Fitting an antibody to a FeoA-like protein

An arginine on a helix of the target meets both an aspartate and a tyrosine of the starting antibody's heavy chain. That target is a ferrous iron transporter FeoA-like domain-containing protein from Chromatiaceae, and the binder is an antibody Fv. All structures and outcomes here are computed predictions, not laboratory measurements.

Target sequence: MDQRVSNPVQLTELPAGTAAMVSQIAGGRELRRKLRGLGIRLGSRIRIEHRRGSGLVVSSGSVRVALGGGIVDKLLVTPVEPDPPEQH

Starting design: VH: EVKLEESGGGLVQPGGSMKLSCVASRFDMAYYYMNWVRQSPEKGLEWVAQIGTSEFPKATHYAESVKGRFTISRDDSKSSVYLQMNNLRAEDTGIYYCTGFLFDNWGQGTLVTVSA VL: DIVMTQAAPSVPVTPGESVSISCRSSKSLERRGGNTFLYWFLQRPGQSPQLLIYRASSRASGVPDRFSGSGSGTAFTLRISRVEAEDVGVYYCMQIVYTPMTFGAGTKLELK

Structure prediction before any mutation:
């Protein structure tokens, strides 16, 4: 079933169009404040829209957010994908 | 400076129980998956258990050798992670380290000795 | 489970020389995007493990540039140029791609 368990991955490892949930934020209080102001926190569901320089444009709900390269390196995520024929 | 500090180790008889603690300072543990790793002369380094951030309660995993006997838990309000160890065996003897996922910060370890 | 094999249990070296330590995984550690989540650690006598290399080739903060990692797929190498006395200890490789995460048995670096 959807019992594949994988460790969190860096956000930059995922192809555009992938949805993921924020699993770990490897940064300090200042980074977390910036992310919260952008609507991103642990557990947030985001979608990778496209790359932009060393960073990414992601969407959270109907809002698009540009994340700089320094920020994307500190976000670890868990992909949220439809399971191949083993959904639970 | 980041500091992870394990405690709770000691001597215990086979079949006994023990609870280890790991407390963090200047490391916001609530934002990290946390792990226990143990080390013995016979087996070297061995990953034992992982607990995800509170938003990911199903991200809790155990090495096969400890499943059903060990329970990892966390209390982010105390910046702490715990390892409850039951039905201990001689092969559980070793130094137990606490570390975050990505493994760039390790505590000093706490020694667990399981001996008759 | 993914088996991590470090074929050499120890490697003797003379200070100033270079050495390579090998690690093999029983399954490819490649991720999408070409990243390889293979980690290297040094444990000096009496100390906790210290991260040296992450993602096969990136040096951790504060690690001297005489340490370098390479490899992909199932075969990985840690190279130490100009070995110093403080490099003595046991070197472990580790994969963090799959649970259970697994370590190699270690390779002890010994000065002659």
């Amino acid at each position: 079933m959807d019992q594949r368990v994988s460790n969190p991955v860096q956000l930059t490892e995922l192809p555009a169009g992938t949805a993921a949930m924020v699993s770990q934020i490897a940064g300090g209080r200042e980074l977390r404040r910036k992310l919260r102001g952008l609507g991103i926190r642990l557990g947030s569901r985001i979608r990778i829209e496209h790359r932009r320089g060393s960073g990414l444009v992601v969407s959270s709900g109907s809002v698009r957010v540009a994340l700089g390269g320094g920020i994307v390196d500190k976000l670890l995520v868990t992909p949220v994908e439809p399971d191949p024929p083993e959904q639970h | 400076e980041v500091k992870l500090e394990e405690s709770g180790g000691g001597l215990v008889q086979p079949g006994g129980s023990m609870k280890l603690s790991c407390v963090a300072s200047r490391f916001d543990m609530a934002y990290y998956y946390m792990n226990w790793v143990r080390q013995s002369p016979e087996k070297g380094l061995e990953w034992v258990a992982q607990i995800g951030t509170s938003e990911f309660p199903k991200a809790t995993h155990y090495a096969e050798s400890v499943k059903g006997r060990f329970t990892i838990s966390r209390d982010d309000s105390k910046s702490s992670v715990y390892l409850q160890m039951n039905n201990l065996r001689a092969e559980d003897t070793g130094i137990y380290y606490c570390t975050g996922f990505l493994f760039d910060n390790w505590g000093q370890g706490t020694l667990v000795t399981v001996s008759a | 489970d993914i088996v991590m094999t470090q074929a050499a249990p120890s490697v003797p070296v003379t200070p100033g020389e270079s050495v390579s330590i090998s690690c093999r995984s029983s399954k490819s550690l490649e991720r999408r995007g070409g990243n390889t989540f293979l980690y290297w650690f040094l444990q000096r006598p009496g100390q906790s493990p210290q991260l040296l290399i992450y993602r096969a080739s990136s040096r951790a903060s504060g690690v001297p540039d005489r340490f370098s990692g390479s490899g992909s797929g199932t075969a990985f190498t840690l190279r130490i140029s100009r070995v110093e006395a403080e490099d003595v200890g046991v070197y472990y490789c580790m994969q963090i791609v799959y649970t259970p995460m697994t370590f190699g048995a270690g390779t002890k670096l010994e000065l002659k």

Numbering is sequential along each chain. Each trial mutates the baseline, the best design so far, and is compared with it.

What comes of serine in place of heavy-chain Thr53, tyrosine in place of heavy-chain Glu55 and glutamine in place of light-chain Phe37? On the target, Thr53 hydrogen-bonds to the Ser23 backbone and touches Leu42, Glu55 touches Leu42 and Gly43, and Phe37 meets Glu13. Predicted binding is about the same, so the baseline stays. Both heavy-chain replacements preserve their contacts, while the glutamine hydrogen-bonds to target Gln10.

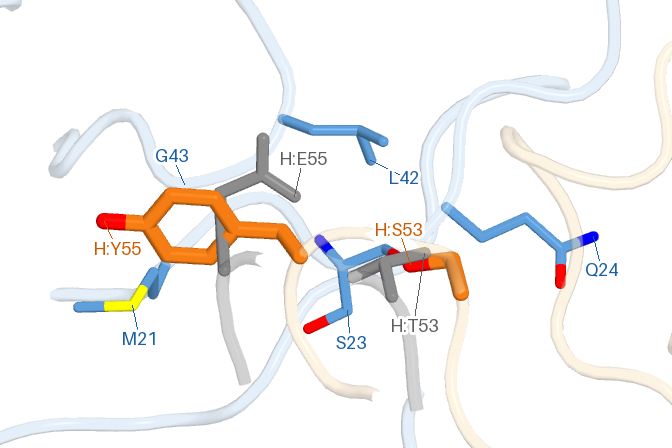
Serine and tyrosine (orange) in place of heavy-chain Thr53 and Glu55 (gray), with target Ser23, Leu42 and Gly43 (blue). Only one of the repeated predictions is pictured each time, with dashes for its possible hydrogen bonds; a bond that most other predictions lack is treated as absent in the text.

How does histidine fare in place of heavy-chain Phe56, which lies against target Met21, Val22, Ser23 and Gly43? Predicted affinity decreases sharply. No reliable bound arrangement emerges, so contacts cannot explain the loss.

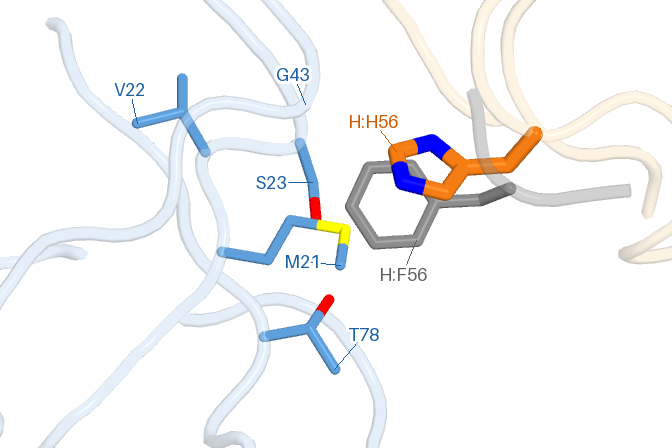
Histidine in place of heavy-chain Phe56, with target Met21, Val22 and Ser23.

What about isoleucine in place of light-chain Thr99, a CDR-L3 residue that grazes target Asn7? Predicted binding is stronger, and this becomes the baseline. Isoleucine rests against Asn7, and its backbone hydrogen-bonds to that of target Val5. The larger nonpolar side chain may help settle the target's N-terminal loop alongside CDR-L3.

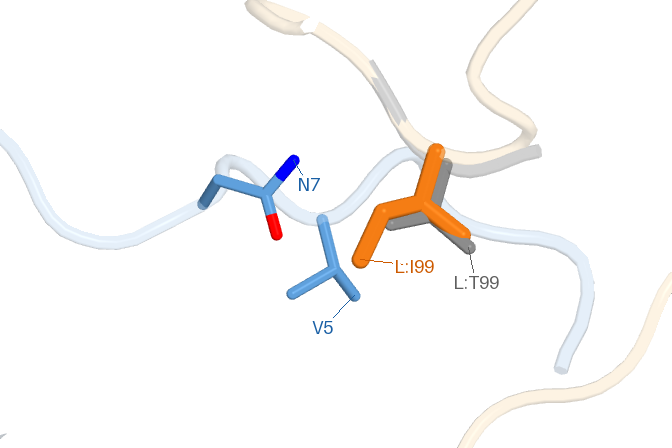
Isoleucine in place of light-chain Thr99, with target Val5 and Asn7.

What happens with phenylalanine in place of heavy-chain Tyr33, which touches target Pro8 and Ser23 and hydrogen-bonds through its backbone to Gln24? The mutation is predicted to impair binding and is dropped. Those contacts survive, but others disappear, including the bond from heavy-chain Thr53 to target Ser23. The tyrosine hydroxyl may help position neighboring CDR-H2.

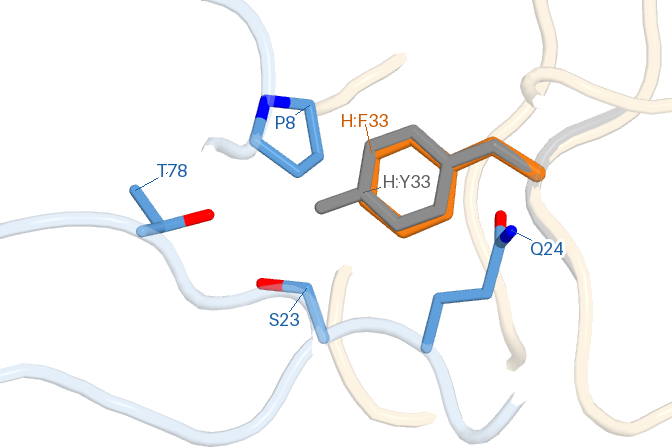
Phenylalanine in place of heavy-chain Tyr33, with target Pro8, Ser23 and Gln24.

Does lysine in place of heavy-chain Thr53, which bonds to the target's Ser23 backbone beside Leu42, change anything? Predicted binding is far weaker, with no dependable placement on the target. Since serine keeps these contacts, the spot probably suits a small hydroxyl-bearing residue better than a long, charged one.

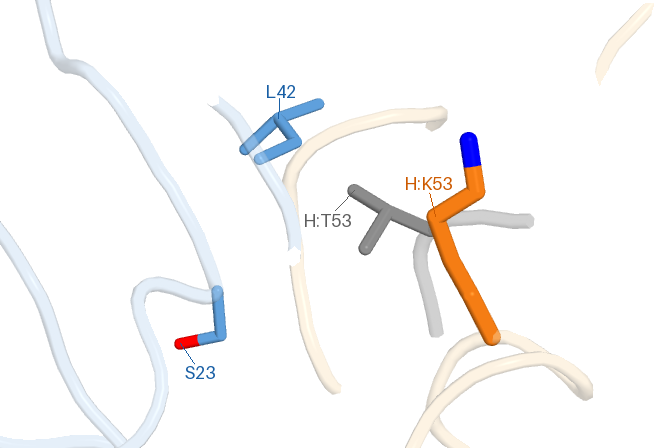
Lysine in place of heavy-chain Thr53, with target Ser23 and Leu42.

What follows from phenylalanine in place of heavy-chain Tyr31, valine in place of heavy-chain Glu55 and tyrosine in place of light-chain Arg31? On the target, Tyr31 contacts Ile25, Arg32 and Leu42, Glu55 contacts Leu42 and Gly43, and Arg31 touches Val9 and forms a salt bridge with Glu13. Predicted affinity decreases greatly, and the complex becomes too uncertain to interpret. Losing the salt bridge could contribute, but no single mutation can be blamed.

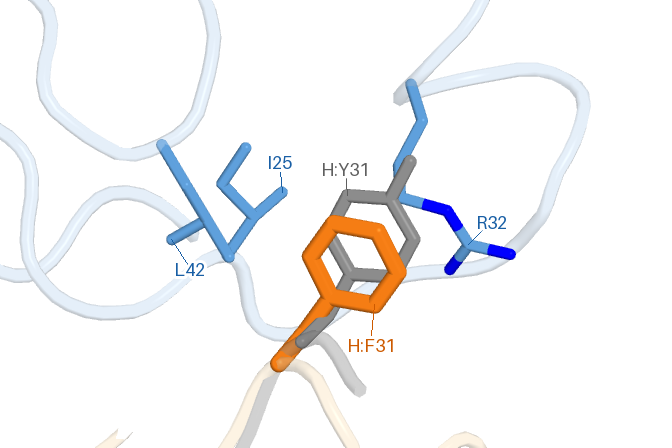
Phenylalanine in place of heavy-chain Tyr31, with target Ile25, Arg32 and Leu42.

How do target Met21, Val22, Ser23 and Gly43 receive tyrosine in place of their partner, heavy-chain Phe56? Predicted binding is weaker, and the baseline stands. Tyrosine keeps Met21, reaches Thr78 and hydrogen-bonds to Ser23, but leaves Val22 and Gly43. Accommodating its hydroxyl may pull the ring from a more favorable seat.

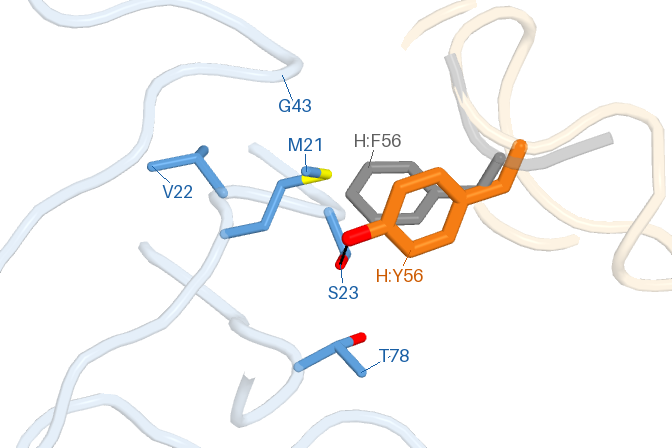
Tyrosine in place of heavy-chain Phe56, with target Met21, Ser23 and Thr78.

What does lysine do in place of light-chain Arg32, which leans on target Pro15? Predicted affinity hardly moves, and arginine stays. Lysine only brushes target Glu13, while light-chain Asn35 gains a hydrogen bond to target Gln10, perhaps an even trade.

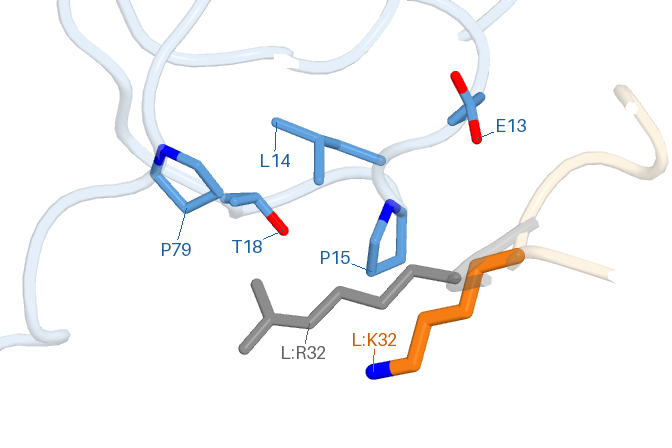
Lysine in place of light-chain Arg32, with target Glu13 and Pro15.

And threonine in place of light-chain Arg32, at that same Pro15 contact? Predicted binding is essentially unchanged, as is the baseline. Threonine scarcely reaches target Glu13 and Pro15, suggesting that neither length nor charge matters much here.

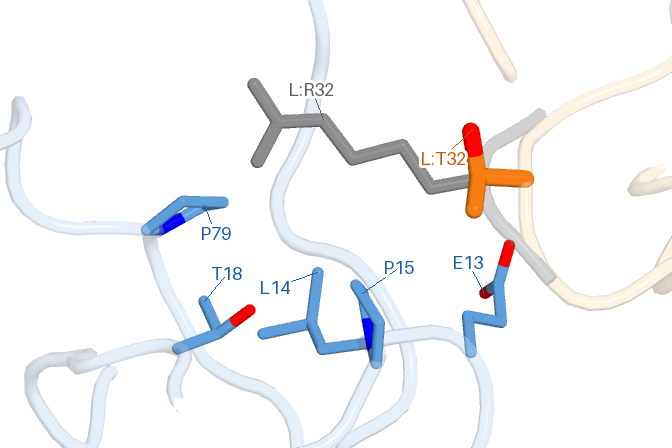
Threonine in place of light-chain Arg32, with target Glu13 and Pro15.

What is the effect of aspartate in place of heavy-chain Tyr31? The tyrosine sits among target Ile25, Arg32 and Leu42, sharing a backbone hydrogen bond with Ile25. The mutation is predicted to impair binding severely, leaving no trustworthy complex. Aspartate could in principle pair with the arginine, but probably cannot replace a ring covering nonpolar surface.

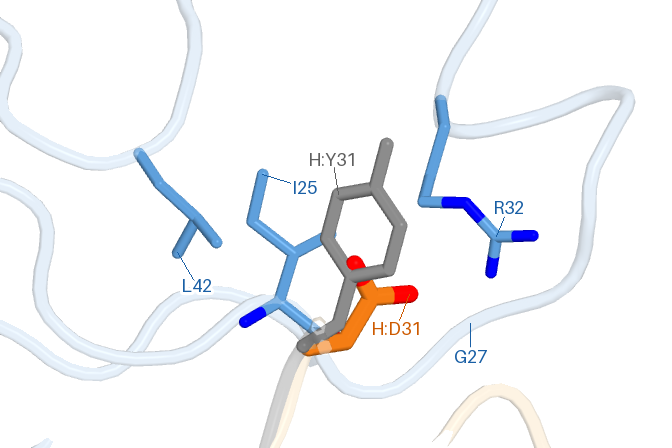
Aspartate in place of heavy-chain Tyr31, overlaid on the earlier design's pose, with target Ile25, Arg32 and Leu42.

How does isoleucine perform in place of light-chain Phe37, which now touches target Gln10 and Glu13? Predicted affinity holds roughly level, and the mutation is not kept. Isoleucine retains only the Glu13 contact, so the aromatic ring seems dispensable.

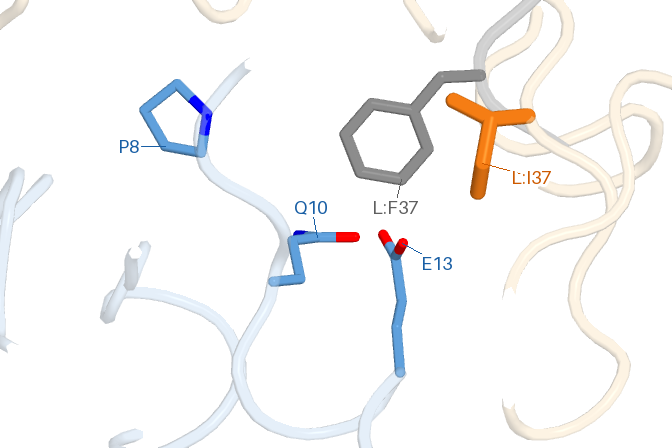
Isoleucine in place of light-chain Phe37, with target Gln10 and Glu13.

What of arginine in place of light-chain Phe37, against the same Gln10 and Glu13? Predicted affinity increases, giving a new baseline. Arginine forms a salt bridge with target Glu13 and hydrogen-bonds to the Pro8 backbone. Its positively charged tip likely complements these oxygen atoms as a nonpolar group cannot. Meanwhile, heavy-chain Leu102 shifts from target Leu76 to Ala26.

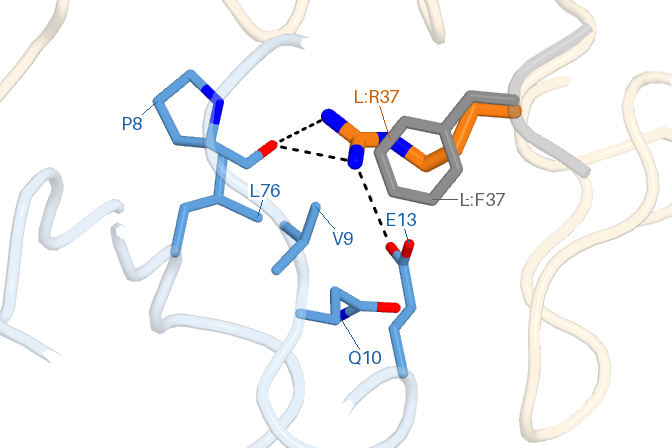
Arginine in place of light-chain Phe37, with target Pro8 and Glu13.

What results from histidine in place of heavy-chain Phe56, glutamine in place of heavy-chain Leu102 and leucine in place of light-chain Met101? On the target, Phe56 covers Met21 through Ser23 and Gly43, Leu102 touches Ala26, and Met101 skims Asn7. The combination is predicted to improve binding and becomes the baseline. Histidine contacts target Met21 and Thr78, glutamine keeps Ala26, and leucine grazes Ser6. The backbones of light-chain Ile96 and Val97 gain hydrogen bonds to target Ser6, while heavy-chain Gln50 and Phe101 release target Asn7. This rearrangement may underlie the gain. Histidine alone greatly weakens predicted binding in an earlier baseline, so its effect appears to depend on context.

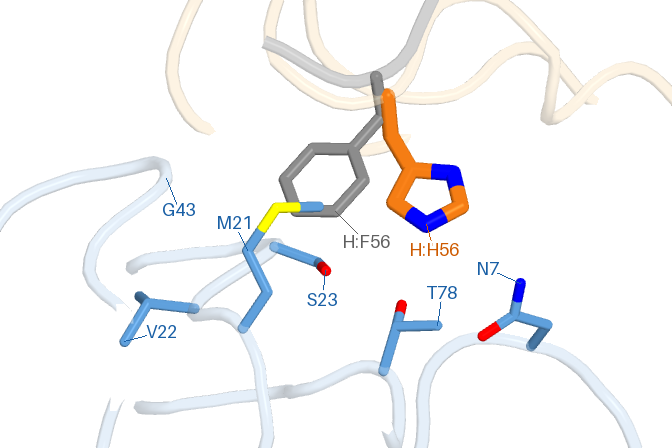
Histidine in place of heavy-chain Phe56, with target Met21 and Thr78.

Where does leucine in place of light-chain Val97, whose backbone bonds to that of target Ser6, lead? Predicted binding is much the same, and valine stays. The bond persists, although neighboring Ile96 loses its own to Ser6. A backbone contact plausibly tolerates either side chain.

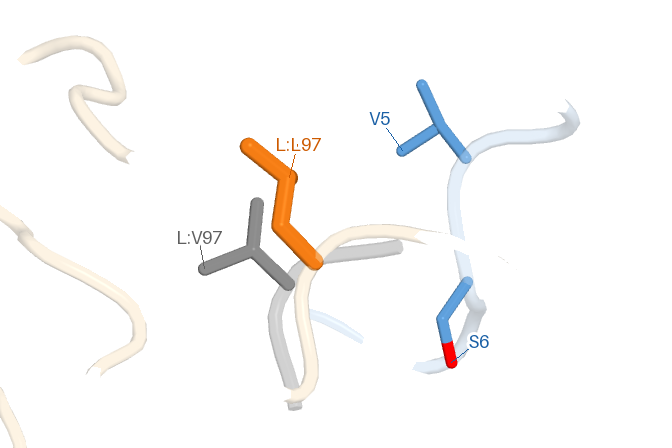
Leucine in place of light-chain Val97, with target Val5 and Ser6.

How does leucine behave in place of light-chain Arg37, the partner of target Glu13 and the Pro8 backbone? Predicted affinity decreases. Leucine makes neither polar bond and hardly reaches Glu13, and light-chain Arg55 loses its salt bridge with target Asp73. This supports the inference that arginine's charge and hydrogen bonding matter here.

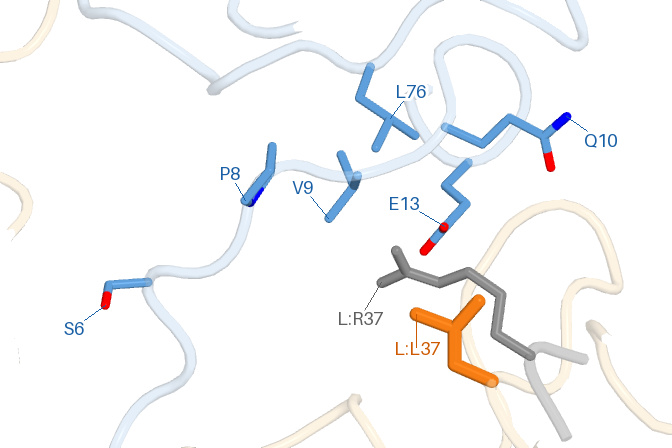
Leucine in place of light-chain Arg37, with target Pro8 and Glu13.

The best design overall carries heavy-chain His56 and Gln102 with light-chain Arg37, Ile99 and Leu101. Its predicted binding is far stronger than the starting design's, though confidence in the modelled interface is moderate.

Final design: VH: EVKLEESGGGLVQPGGSMKLSCVASRFDMAYYYMNWVRQSPEKGLEWVAQIGTSEHPKATHYAESVKGRFTISRDDSKSSVYLQMNNLRAEDTGIYYCTGFQFDNWGQGTLVTVSA VL: DIVMTQAAPSVPVTPGESVSISCRSSKSLERRGGNTRLYWFLQRPGQSPQLLIYRASSRASGVPDRFSGSGSGTAFTLRISRVEAEDVGVYYCMQIVYIPLTFGAGTKLELK

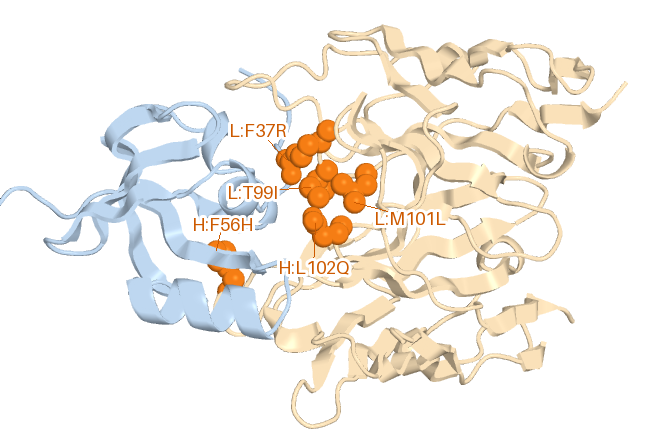
The whole final complex, with the target pale blue, the binder pale orange and side chains changed from the start as orange spheres.

The predictions favor a light chain that offers positive charge to target Glu13, especially through Arg37, and backbone hydrogen bonds to the target's N-terminal loop, with nonpolar Ile99 alongside. Light-chain positions 32 and 97 tolerate the replacements tried.

On the heavy chain, they favor Tyr31 against target Ile25, Arg32 and Leu42, Tyr33 with its hydroxyl, and a small hydroxyl-bearing residue at 53. Position 56 suits phenylalanine, or histidine with its accompanying mutations. They argue against heavy-chain Asp31, Phe33, Lys53, Tyr56 or unaccompanied His56, and against trading light-chain Arg37 for a nonpolar residue.